Researcher: The target is a BrnT family toxin from Pseudomonadota, and the binder is a nanobody.

Target sequence: NRMNQKKNDISFESAILVFEDPLRISIQDRHTNGEERLQTIGRVKGVLMLLVAHTFFDEDDCDIIRIISARQVTIAERNKYEHG

Starting nanobody, with residues numbered straight along the chain: DVQLVESGGGLVQAGGSLRLSCAASGFTVYDYVMYWGRQAPGKGREWVSGITARRGIKAYASSVKGRFTISRDNAKNTLYLQMNNLKPEDTALYYCVKFNYDPYDPSIDPDDWEYWGQGTQVTVSS

Computed backbone of the complex, before any changes:
Amino acid sequence: NRMNQKKNDISFESAILVFEDPLRISIQDRHTNGEERLQTIGRVKGVLMLLVAHTFFDEDDCDIIRIISARQVTIAERNKYEHG
Amino acid sequence: DVQLVESGGGLVQAGGSLRLSCAASGFTVYDYVMYWGRQAPGKGREWVSGITARRGIKAYASSVKGRFTISRDNAKNTLYLQMNNLKPEDTALYYCVKFNYDPYDPSIDPDDWEYWGQGTQVTVSS
Repeated sequence: NRMNQKKNDISFESAILVFEDPLRISIQDRHTNGEERLQTIGRVKGVLMLLVAHTFFDEDDCDIIRIISARQVTIAERNKYEHG
Repeated sequence: DVQLVESGGGLVQAGGSLRLSCAASGFTVYDYVMYWGRQAPGKGREWVSGITARRGIKAYASSVKGRFTISRDNAKNTLYLQMNNLKPEDTALYYCVKFNYDPYDPSIDPDDWEYWGQGTQVTVSS
């Protein structure tokens, strides 16, 4: 989803890979507008860590999300992932 | 070798539906992250919907909220995209993608993680 643009935004292709990290952590967004919203931190490609903002709901025995945004974690967010 | 063959595209009027198929060979769809992307003429590639390996978490872009459903049939080794309530802005070449990815292996370049199908054209007329 990039067309030779220089950005620090993370592609949604990369964002979905956060959910392949078995050690990912999710924090429920306290302020939801009738939707359950979460921030999930996980590792991609060994060294890259992303924070993905997304919705969550269960449908027909499978988890369904809508990806809202993705970015690299801050130092504080990386520490939270690494140290609990 | 890995092959991805998309089908099910065509010309449809706004408000209509299409079901896209991506028949896979050379690997087991269940074991890999897969997604549908699209590209309209003169525009960039847009990620549409994905499904994670094994557990099958389904993910969608906001642009297709509530209109598109991703699924897979492990017996047929096929990925699907059900597209309902189609709009002219959904007009694009739709392609399926297999990720060749391990979250703990940094050796794989992001630009080389993917095997791509050739795509199937969807054209939505008003």

Every structure here, and every effect on binding, is computed: a structure prediction model scored the modelled interfaces, and nothing was measured.

Researcher: The first step is Y104W, in CDR3. Y104 lies against target P22. What does the larger aromatic do?

Modeller: It scores below the template, which stays as it is. W104 has no steady contact with the target, and Y101, a CDR3 neighbour, loses its contact with target V44. The extra bulk probably doesn't fit as well at this edge.

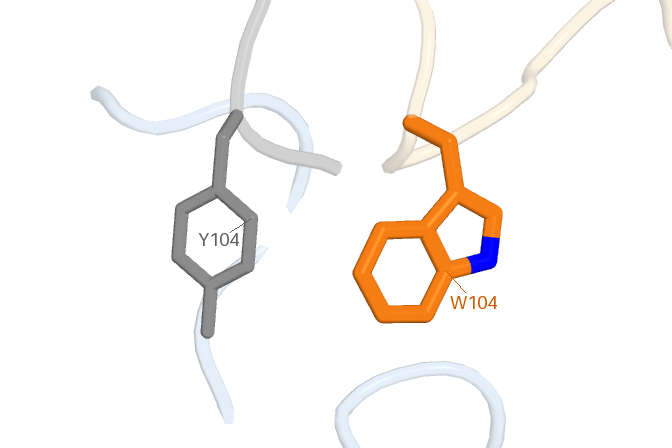
Y104W in CDR3, with the old side chain in gray and the new one in orange; no target residue, which would be blue, is close enough to be drawn. Dashes in these pictures mark polar contacts in a single prediction; the text follows the consensus of the predictions, so the two can differ.

Researcher: Next is A59P, in CDR2. A59 is a small residue resting against target I16, I65 and I67. Can proline take its place?

Modeller: This replacement is predicted to weaken binding severely, so A59 is kept. The model can't place P59 with confidence. Proline is bulkier and stiffer than alanine, which may be too much for this spot among three greasy target residues.

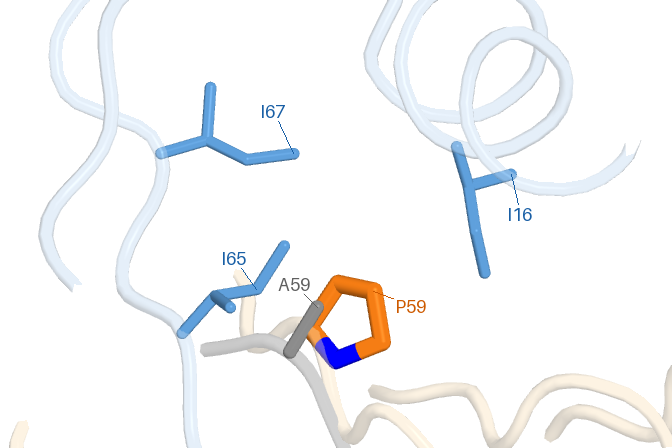
A59P in CDR2, with target I16, I65 and I67.

Researcher: Then P106W, in CDR3. P106 sits near target K45 and G46 without a firm hold on either.

Modeller: The score hardly moves, and the template is unchanged. W106 does lie against both K45 and G46. Elsewhere, though, Y101 loses V44, and binder R55 is no longer close to target R24. The new contact may simply be offset by the lost one at Y101.

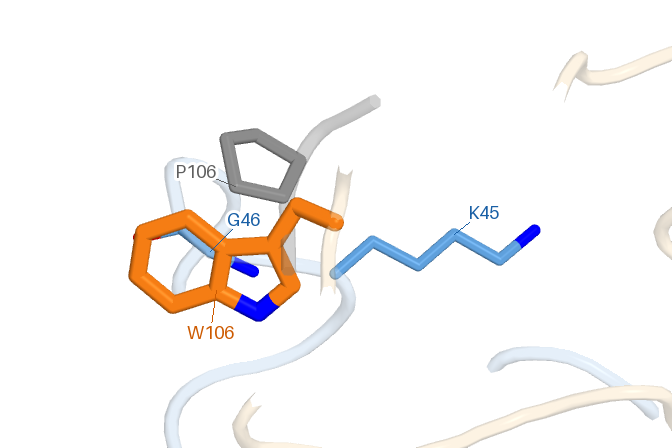
P106W in CDR3, with target K45 and G46.

Researcher: F99L is also in CDR3. F99 touches target E13 and L17. Does the aromatic ring matter?

Modeller: Not much, by the score: L99 comes out level with the template, which is retained. It keeps L17 and gives up E13. Leucine is still greasy, so it probably preserves the part of the contact that suits L17.

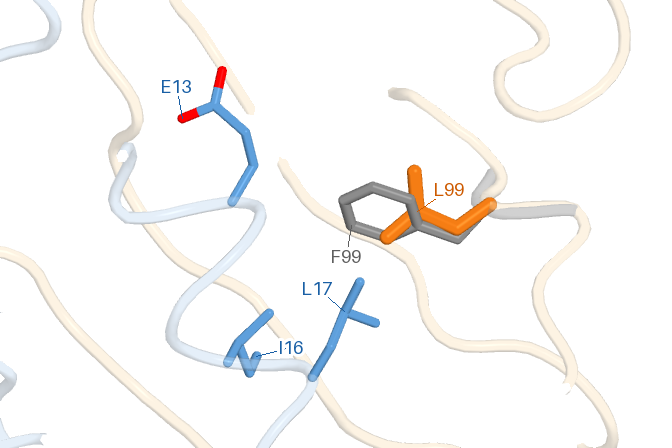
F99L in CDR3, with target E13, I16 and L17.

Researcher: Now two CDR3 replacements together, Y101D and P110Q. Y101 lies against target L17, V44 and K45, and its side chain hydrogen-bonds to the backbone of K45. P110 rests on K45 too.

Modeller: Binding is predicted to stay about as it was, and the pair is not carried forward. Neither D101 nor Q110 has a steady target contact, and the whole pose shifts. That shift may compensate for what is lost, but the contacts don't show how, and the two effects can't be separated.

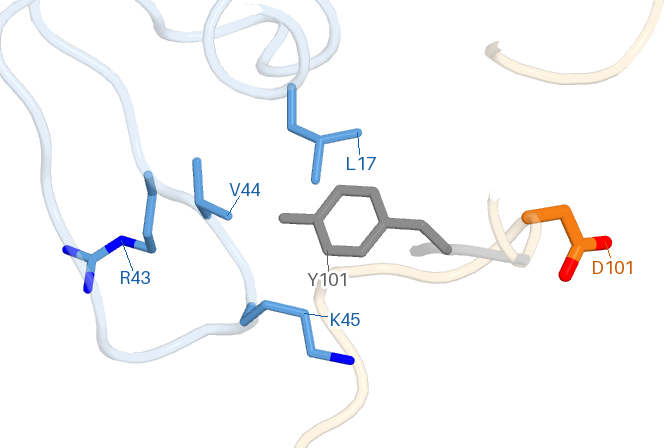
Y101D in CDR3, with target L17, R43, V44 and K45.

Researcher: E114F comes next, near the end of CDR3. E114 is only loosely near target E13. What happens when a charged residue becomes an aromatic one?

Modeller: The variant is inferior by the score, and E114 remains. F114 has no reliable placement. Removing a negative charge near E13 might have been expected to help, so the contacts leave this result unexplained.

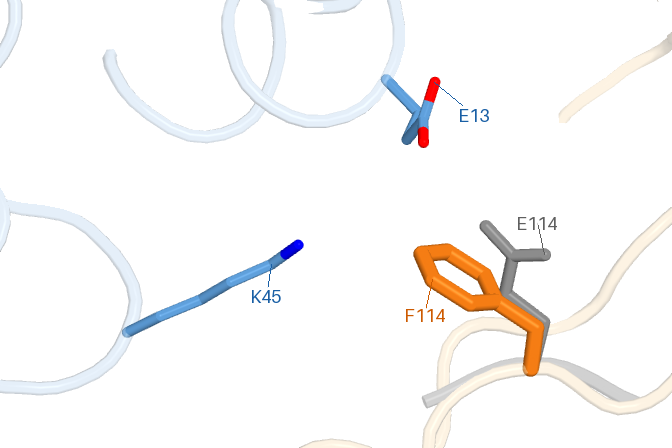
E114F in CDR3, with target E13 and K45.

Researcher: Another pair: V33R in CDR1 and G50P in CDR2. V33 lies against target I16, L17 and E20, while G50 is just within reach of I16.

Modeller: Together they score far below the template, which is kept. Neither new residue is confidently placed. A large, charged arginine is a poor match for I16 and L17, which may be part of the trouble, but G50P was never tried alone, so the blame can't be divided.

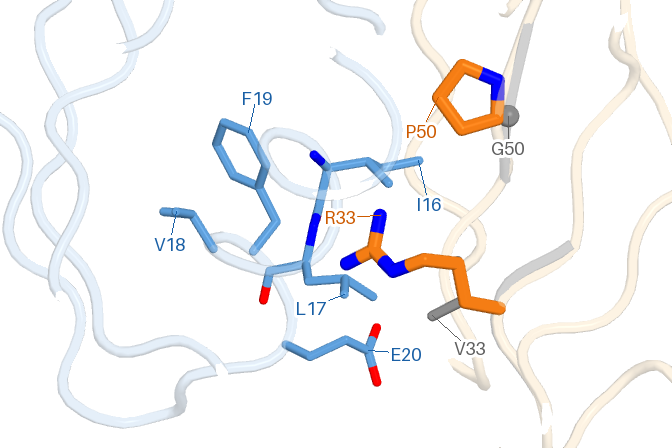
V33R and G50P laid onto the earlier design's pose, with target I16, L17, V18, F19 and E20.

Researcher: Back to position 104 with Y104T. As before, the tyrosine starts out against target P22. What does a much smaller, polar side chain do?

Modeller: It makes little difference to the score, and Y104 stays. T104 has no steady target contact, and Y101 again loses V44. The pose shifts, and framework residue K65 gains a salt bridge with target E35, which might offset the losses. W104 also lost P22 yet scored lower, so losing that contact can't be the whole story for tryptophan.

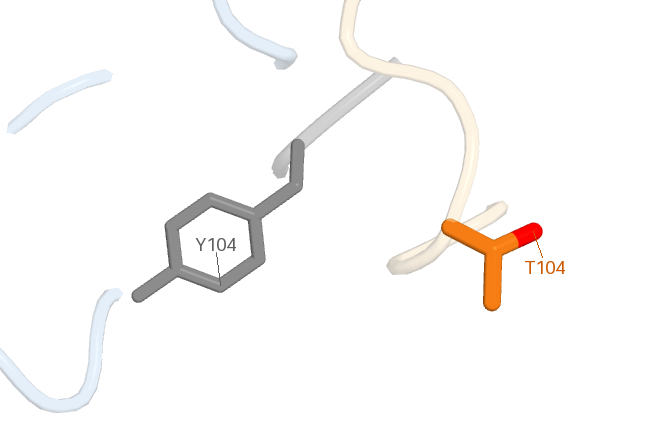
Y104T in CDR3, with the old binder laid onto the new pose; no target residue is close enough to be drawn.

Researcher: The next step joins K58R in CDR2 with F99D in CDR3. K58 touches target C62, and its backbone bonds with the backbones of D63 and I65. F99 touches E13 and L17.

Modeller: The pair scores roughly level with the template and is not adopted. R58 keeps all of K58's contacts, as might be expected when one positive side chain replaces another. D99 keeps L17 but not E13, and the pose shifts. Since the two changed together, the score says nothing firm about either alone.

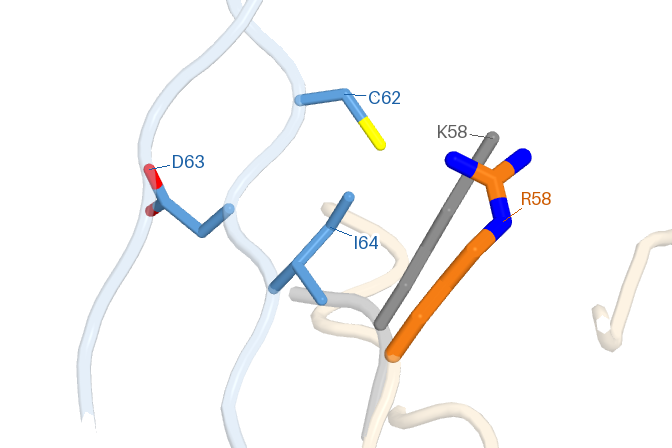
K58R in CDR2, with target C62, D63 and I64.

Researcher: T52H, in CDR2. T52 is a modest side chain against target I16. Is there room for histidine?

Modeller: Apparently not: the replacement is predicted to weaken binding by a wide margin, and T52 stays. H52 has no confident placement. Its greater size is the likeliest problem in a spot that threonine fills neatly.

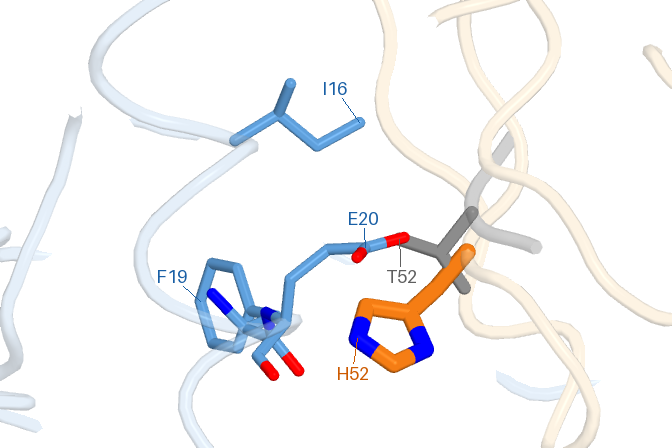
T52H in CDR2, with target I16, F19 and E20.

Researcher: R55G, also in CDR2. R55 sits close to target R24, positive beside positive. What if the side chain goes altogether?

Modeller: G55 scores above the template and becomes part of it. It is only marginally in reach of target C62, but its neighbours change. The backbone of G56 now bonds with that of D63, K58 adds I64, and I57 trades D63 for F19. Relief from the repulsion between R55 and R24 is a plausible reason.

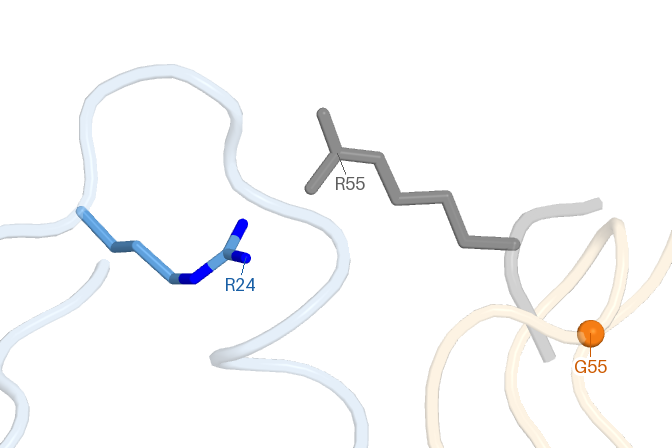
R55G in CDR2, with target R24.

Researcher: With G55 in place, the next step is I57K. I57 now lies against target F19 and I65.

Modeller: K57 is far inferior by the score, so the isoleucine is retained. The model finds no dependable position for the lysine. A charged side chain is probably a bad match for a greasy surface made by F19 and I65.

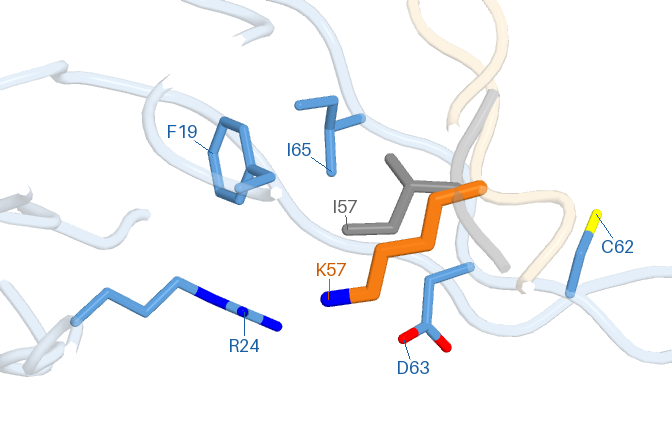
I57K laid onto the earlier design's pose, with target F19, R24, C62, D63 and I65.

Researcher: T52R and Y101D are tried together. In the current template T52 touches target I16 and E20. Y101 touches L17, V44 and K45, and its side chain bonds to the backbone of K45.

Modeller: The double replacement is predicted to weaken binding drastically, and it is dropped. Neither R52 nor D101 is placed with confidence. Arginine is much larger than threonine, and H52 also failed to settle, so size at position 52 is a reasonable suspect. Still, this step doesn't isolate it.

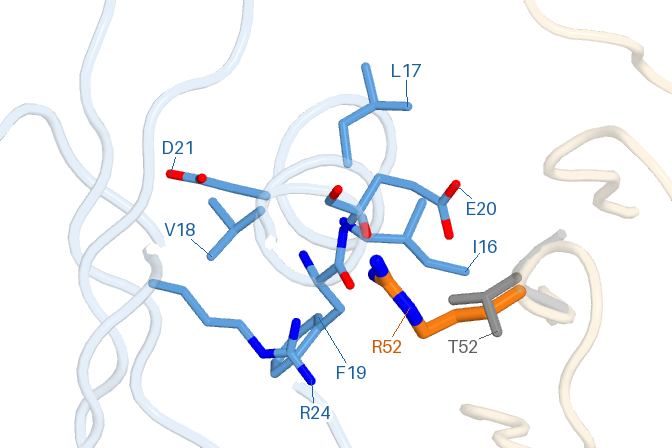
T52R laid onto the earlier design's pose, with target I16, L17, V18, F19, E20, D21 and R24.

Researcher: Position 99 returns with F99M. The phenylalanine still touches target E13 and L17.

Modeller: M99 is superior by the score and joins the template. It holds L17 and lets E13 go, just as L99 did on the earlier template without any clear gain. Methionine is greasy and flexible, which suits L17, but the contacts don't explain why it does better than leucine.

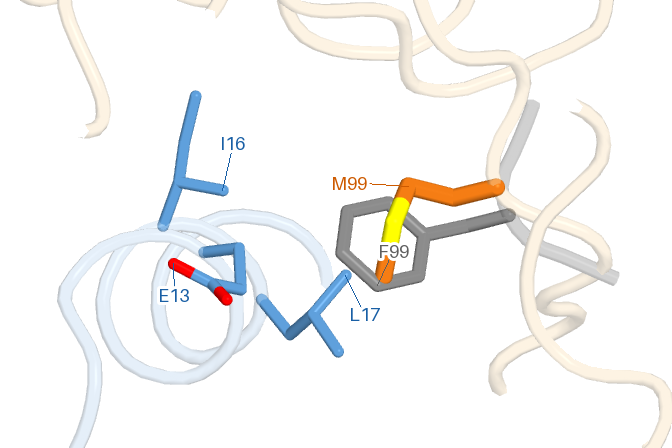
F99M in CDR3, with target E13, I16 and L17.

Researcher: G55Y puts a large side chain where the glycine now sits, at the margin of target D61 and C62.

Modeller: That scores below the template, and G55 is kept. Y55 hovers near F19, E20, P22 and R24 without a firm contact. Meanwhile G56 loses its backbone bond with D63, and K58 loses I64. The bulk of tyrosine probably disturbs this stretch of CDR2 more than it contributes.

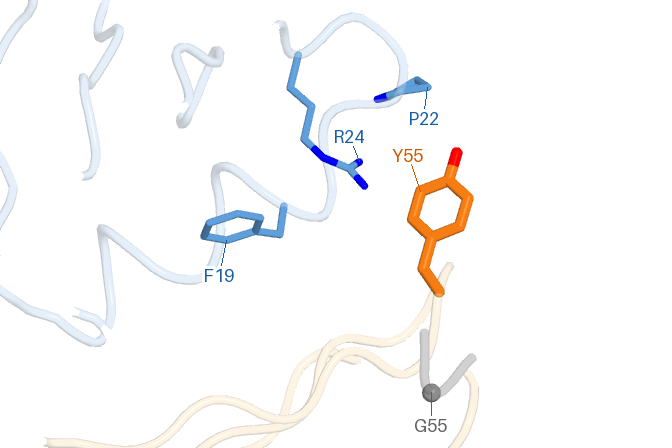
G55Y in CDR2, with the old binder laid onto the new pose and target F19, P22 and R24.

Researcher: Two gentler CDR2 replacements come together: A53S and I57V. The backbone of A53 bonds to target E20, and I57 rests against F19 and I65.

Modeller: The pair is predicted to strengthen binding, and both are carried forward. S53 keeps the backbone bond and adds a hydrogen bond from its side chain to E20. V57 keeps F19 and I65, and T52 gains F19. Serine's polar side chain suits the charged E20, which may help, but the gain belongs to the pair.

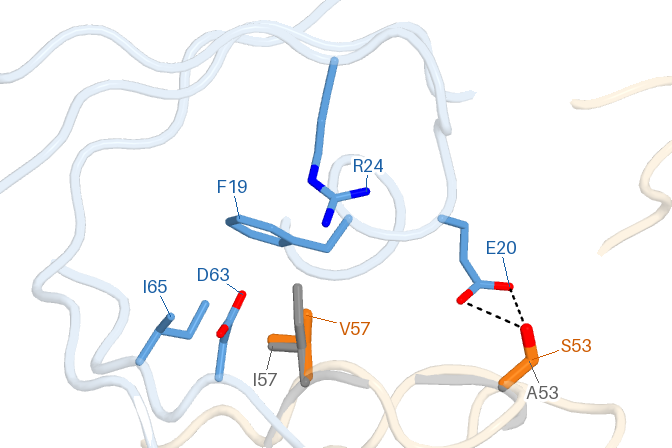
A53S and I57V in CDR2, with target F19, E20, R24, D63 and I65.

Researcher: I108L, in CDR3, is a swap between two greasy residues of similar size. I108 is just near target K45.

Modeller: It leaves the score almost where it was, and I108 stays. The backbone of L108 gains a hydrogen bond to K45, and E114 is no longer close to target E13. Such a small change in chemistry could well have a small effect.

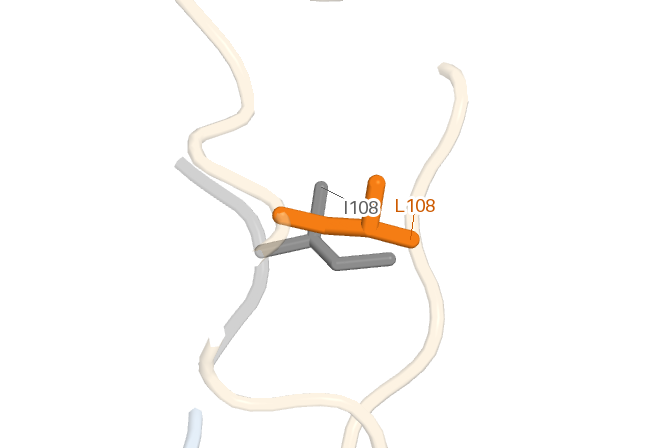
I108L in CDR3; no target residue is close enough to be drawn.

Researcher: E114D keeps the negative charge but shortens the side chain. E114 sits close to target E13, like charge facing like.

Modeller: The two are about equal by the score, so the template is unchanged. D114 has no steady target contact. Easing the repulsion from E13 might have been expected to help, yet no clear benefit appears, perhaps because that contact was weak to begin with.

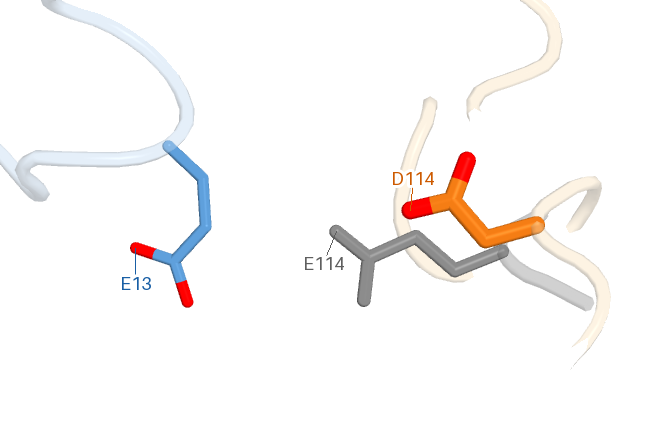
E114D in CDR3, with target E13.

Researcher: A59P is tried once more, now that CDR2 has changed around it. A59 still rests against target I16, I65 and I67.

Modeller: It scores far below the template, and A59 stays. This time P59 is placed, and it touches the same three residues. Around it, W47 loses E13, T52 loses I16, and Y101 gains K45 but loses its bond to the backbone of V44. Proline's stiffness may disturb the surroundings, though these modest changes don't fully account for so large a drop.

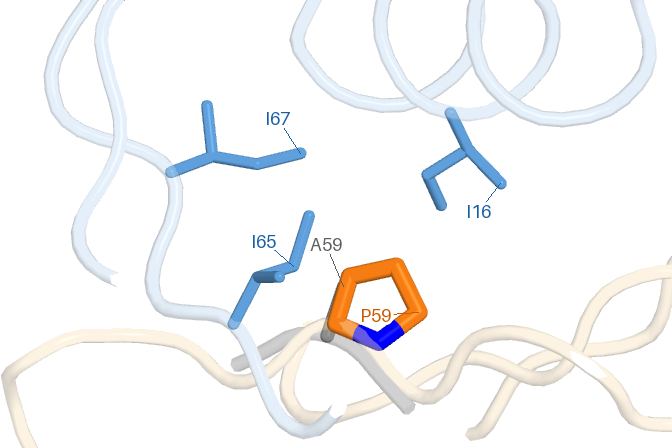
A59P in CDR2 of the later template, with target I16, I65 and I67.

Researcher: Which design stands at the end?

Modeller: The template that carries R55G, F99M, A53S and I57V. It scores far above the starting nanobody, though the model is only moderately confident in its interface.

Final design: DVQLVESGGGLVQAGGSLRLSCAASGFTVYDYVMYWGRQAPGKGREWVSGITSRGGVKAYASSVKGRFTISRDNAKNTLYLQMNNLKPEDTALYYCVKMNYDPYDPSIDPDDWEYWGQGTQVTVSS

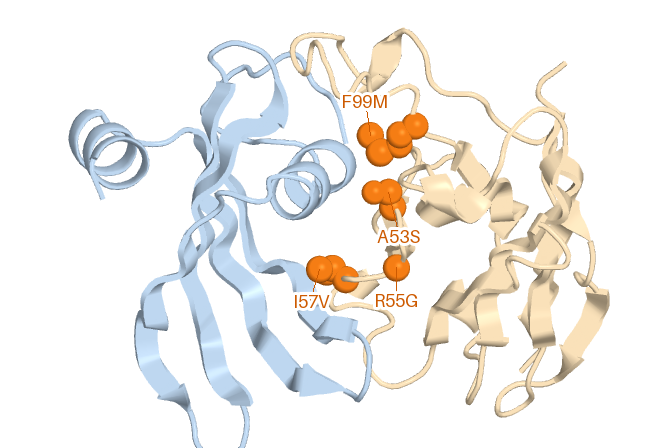
The whole final complex, with the target in pale blue, the nanobody in pale orange, and the side chains that differ from the start as orange spheres.

Researcher: What does this target want from a binder?

Modeller: The predictions favor a compact, mostly greasy CDR2 against target I16, F19, I65 and I67. Position 59 wants a small residue: alanine holds, and proline fails badly on two templates. Position 52 favors threonine. Histidine is far worse, and arginine fails too, though only alongside Y101D. Position 57 wants a greasy side chain, isoleucine or valine, and not lysine.

Researcher: And the polar and charged parts?

Modeller: Near target R24, position 55 does better with glycine than with arginine, and tyrosine is no improvement on glycine. At 53, serine can reach E20 through both backbone and side chain, but its benefit was only seen together with I57V. The backbones of G56, K58 and Y60 bond along D63, I65 and I67, so replacements that might disturb that stretch deserve caution. Arginine at 58 keeps lysine's contacts, though it was tested only with F99D.

Researcher: What about CDR1 and CDR3?

Modeller: V33 offers a greasy contact to L17. Arginine there came with G50P and a severe loss, so the warning is real but shared. At 99, methionine against L17 is favored over phenylalanine. Leucine is about as good as phenylalanine, and aspartate was tolerated only in a pair whose pose shifted.

The rest of CDR3 looks more forgiving. Position 104 accepts threonine but not tryptophan, and 114 accepts aspartate but not phenylalanine. Y101 makes several contacts, yet losing them alongside P110Q cost little, so its importance is unsettled. Y35, W47, Y60, S62 and K65 also touch the target, but they were never replaced, and contacts alone don't show how much they matter.

In short, the predictions favor small or greasy side chains in the CDR2 core, no positive charge beside R24, and no added bulk where the fit is already close.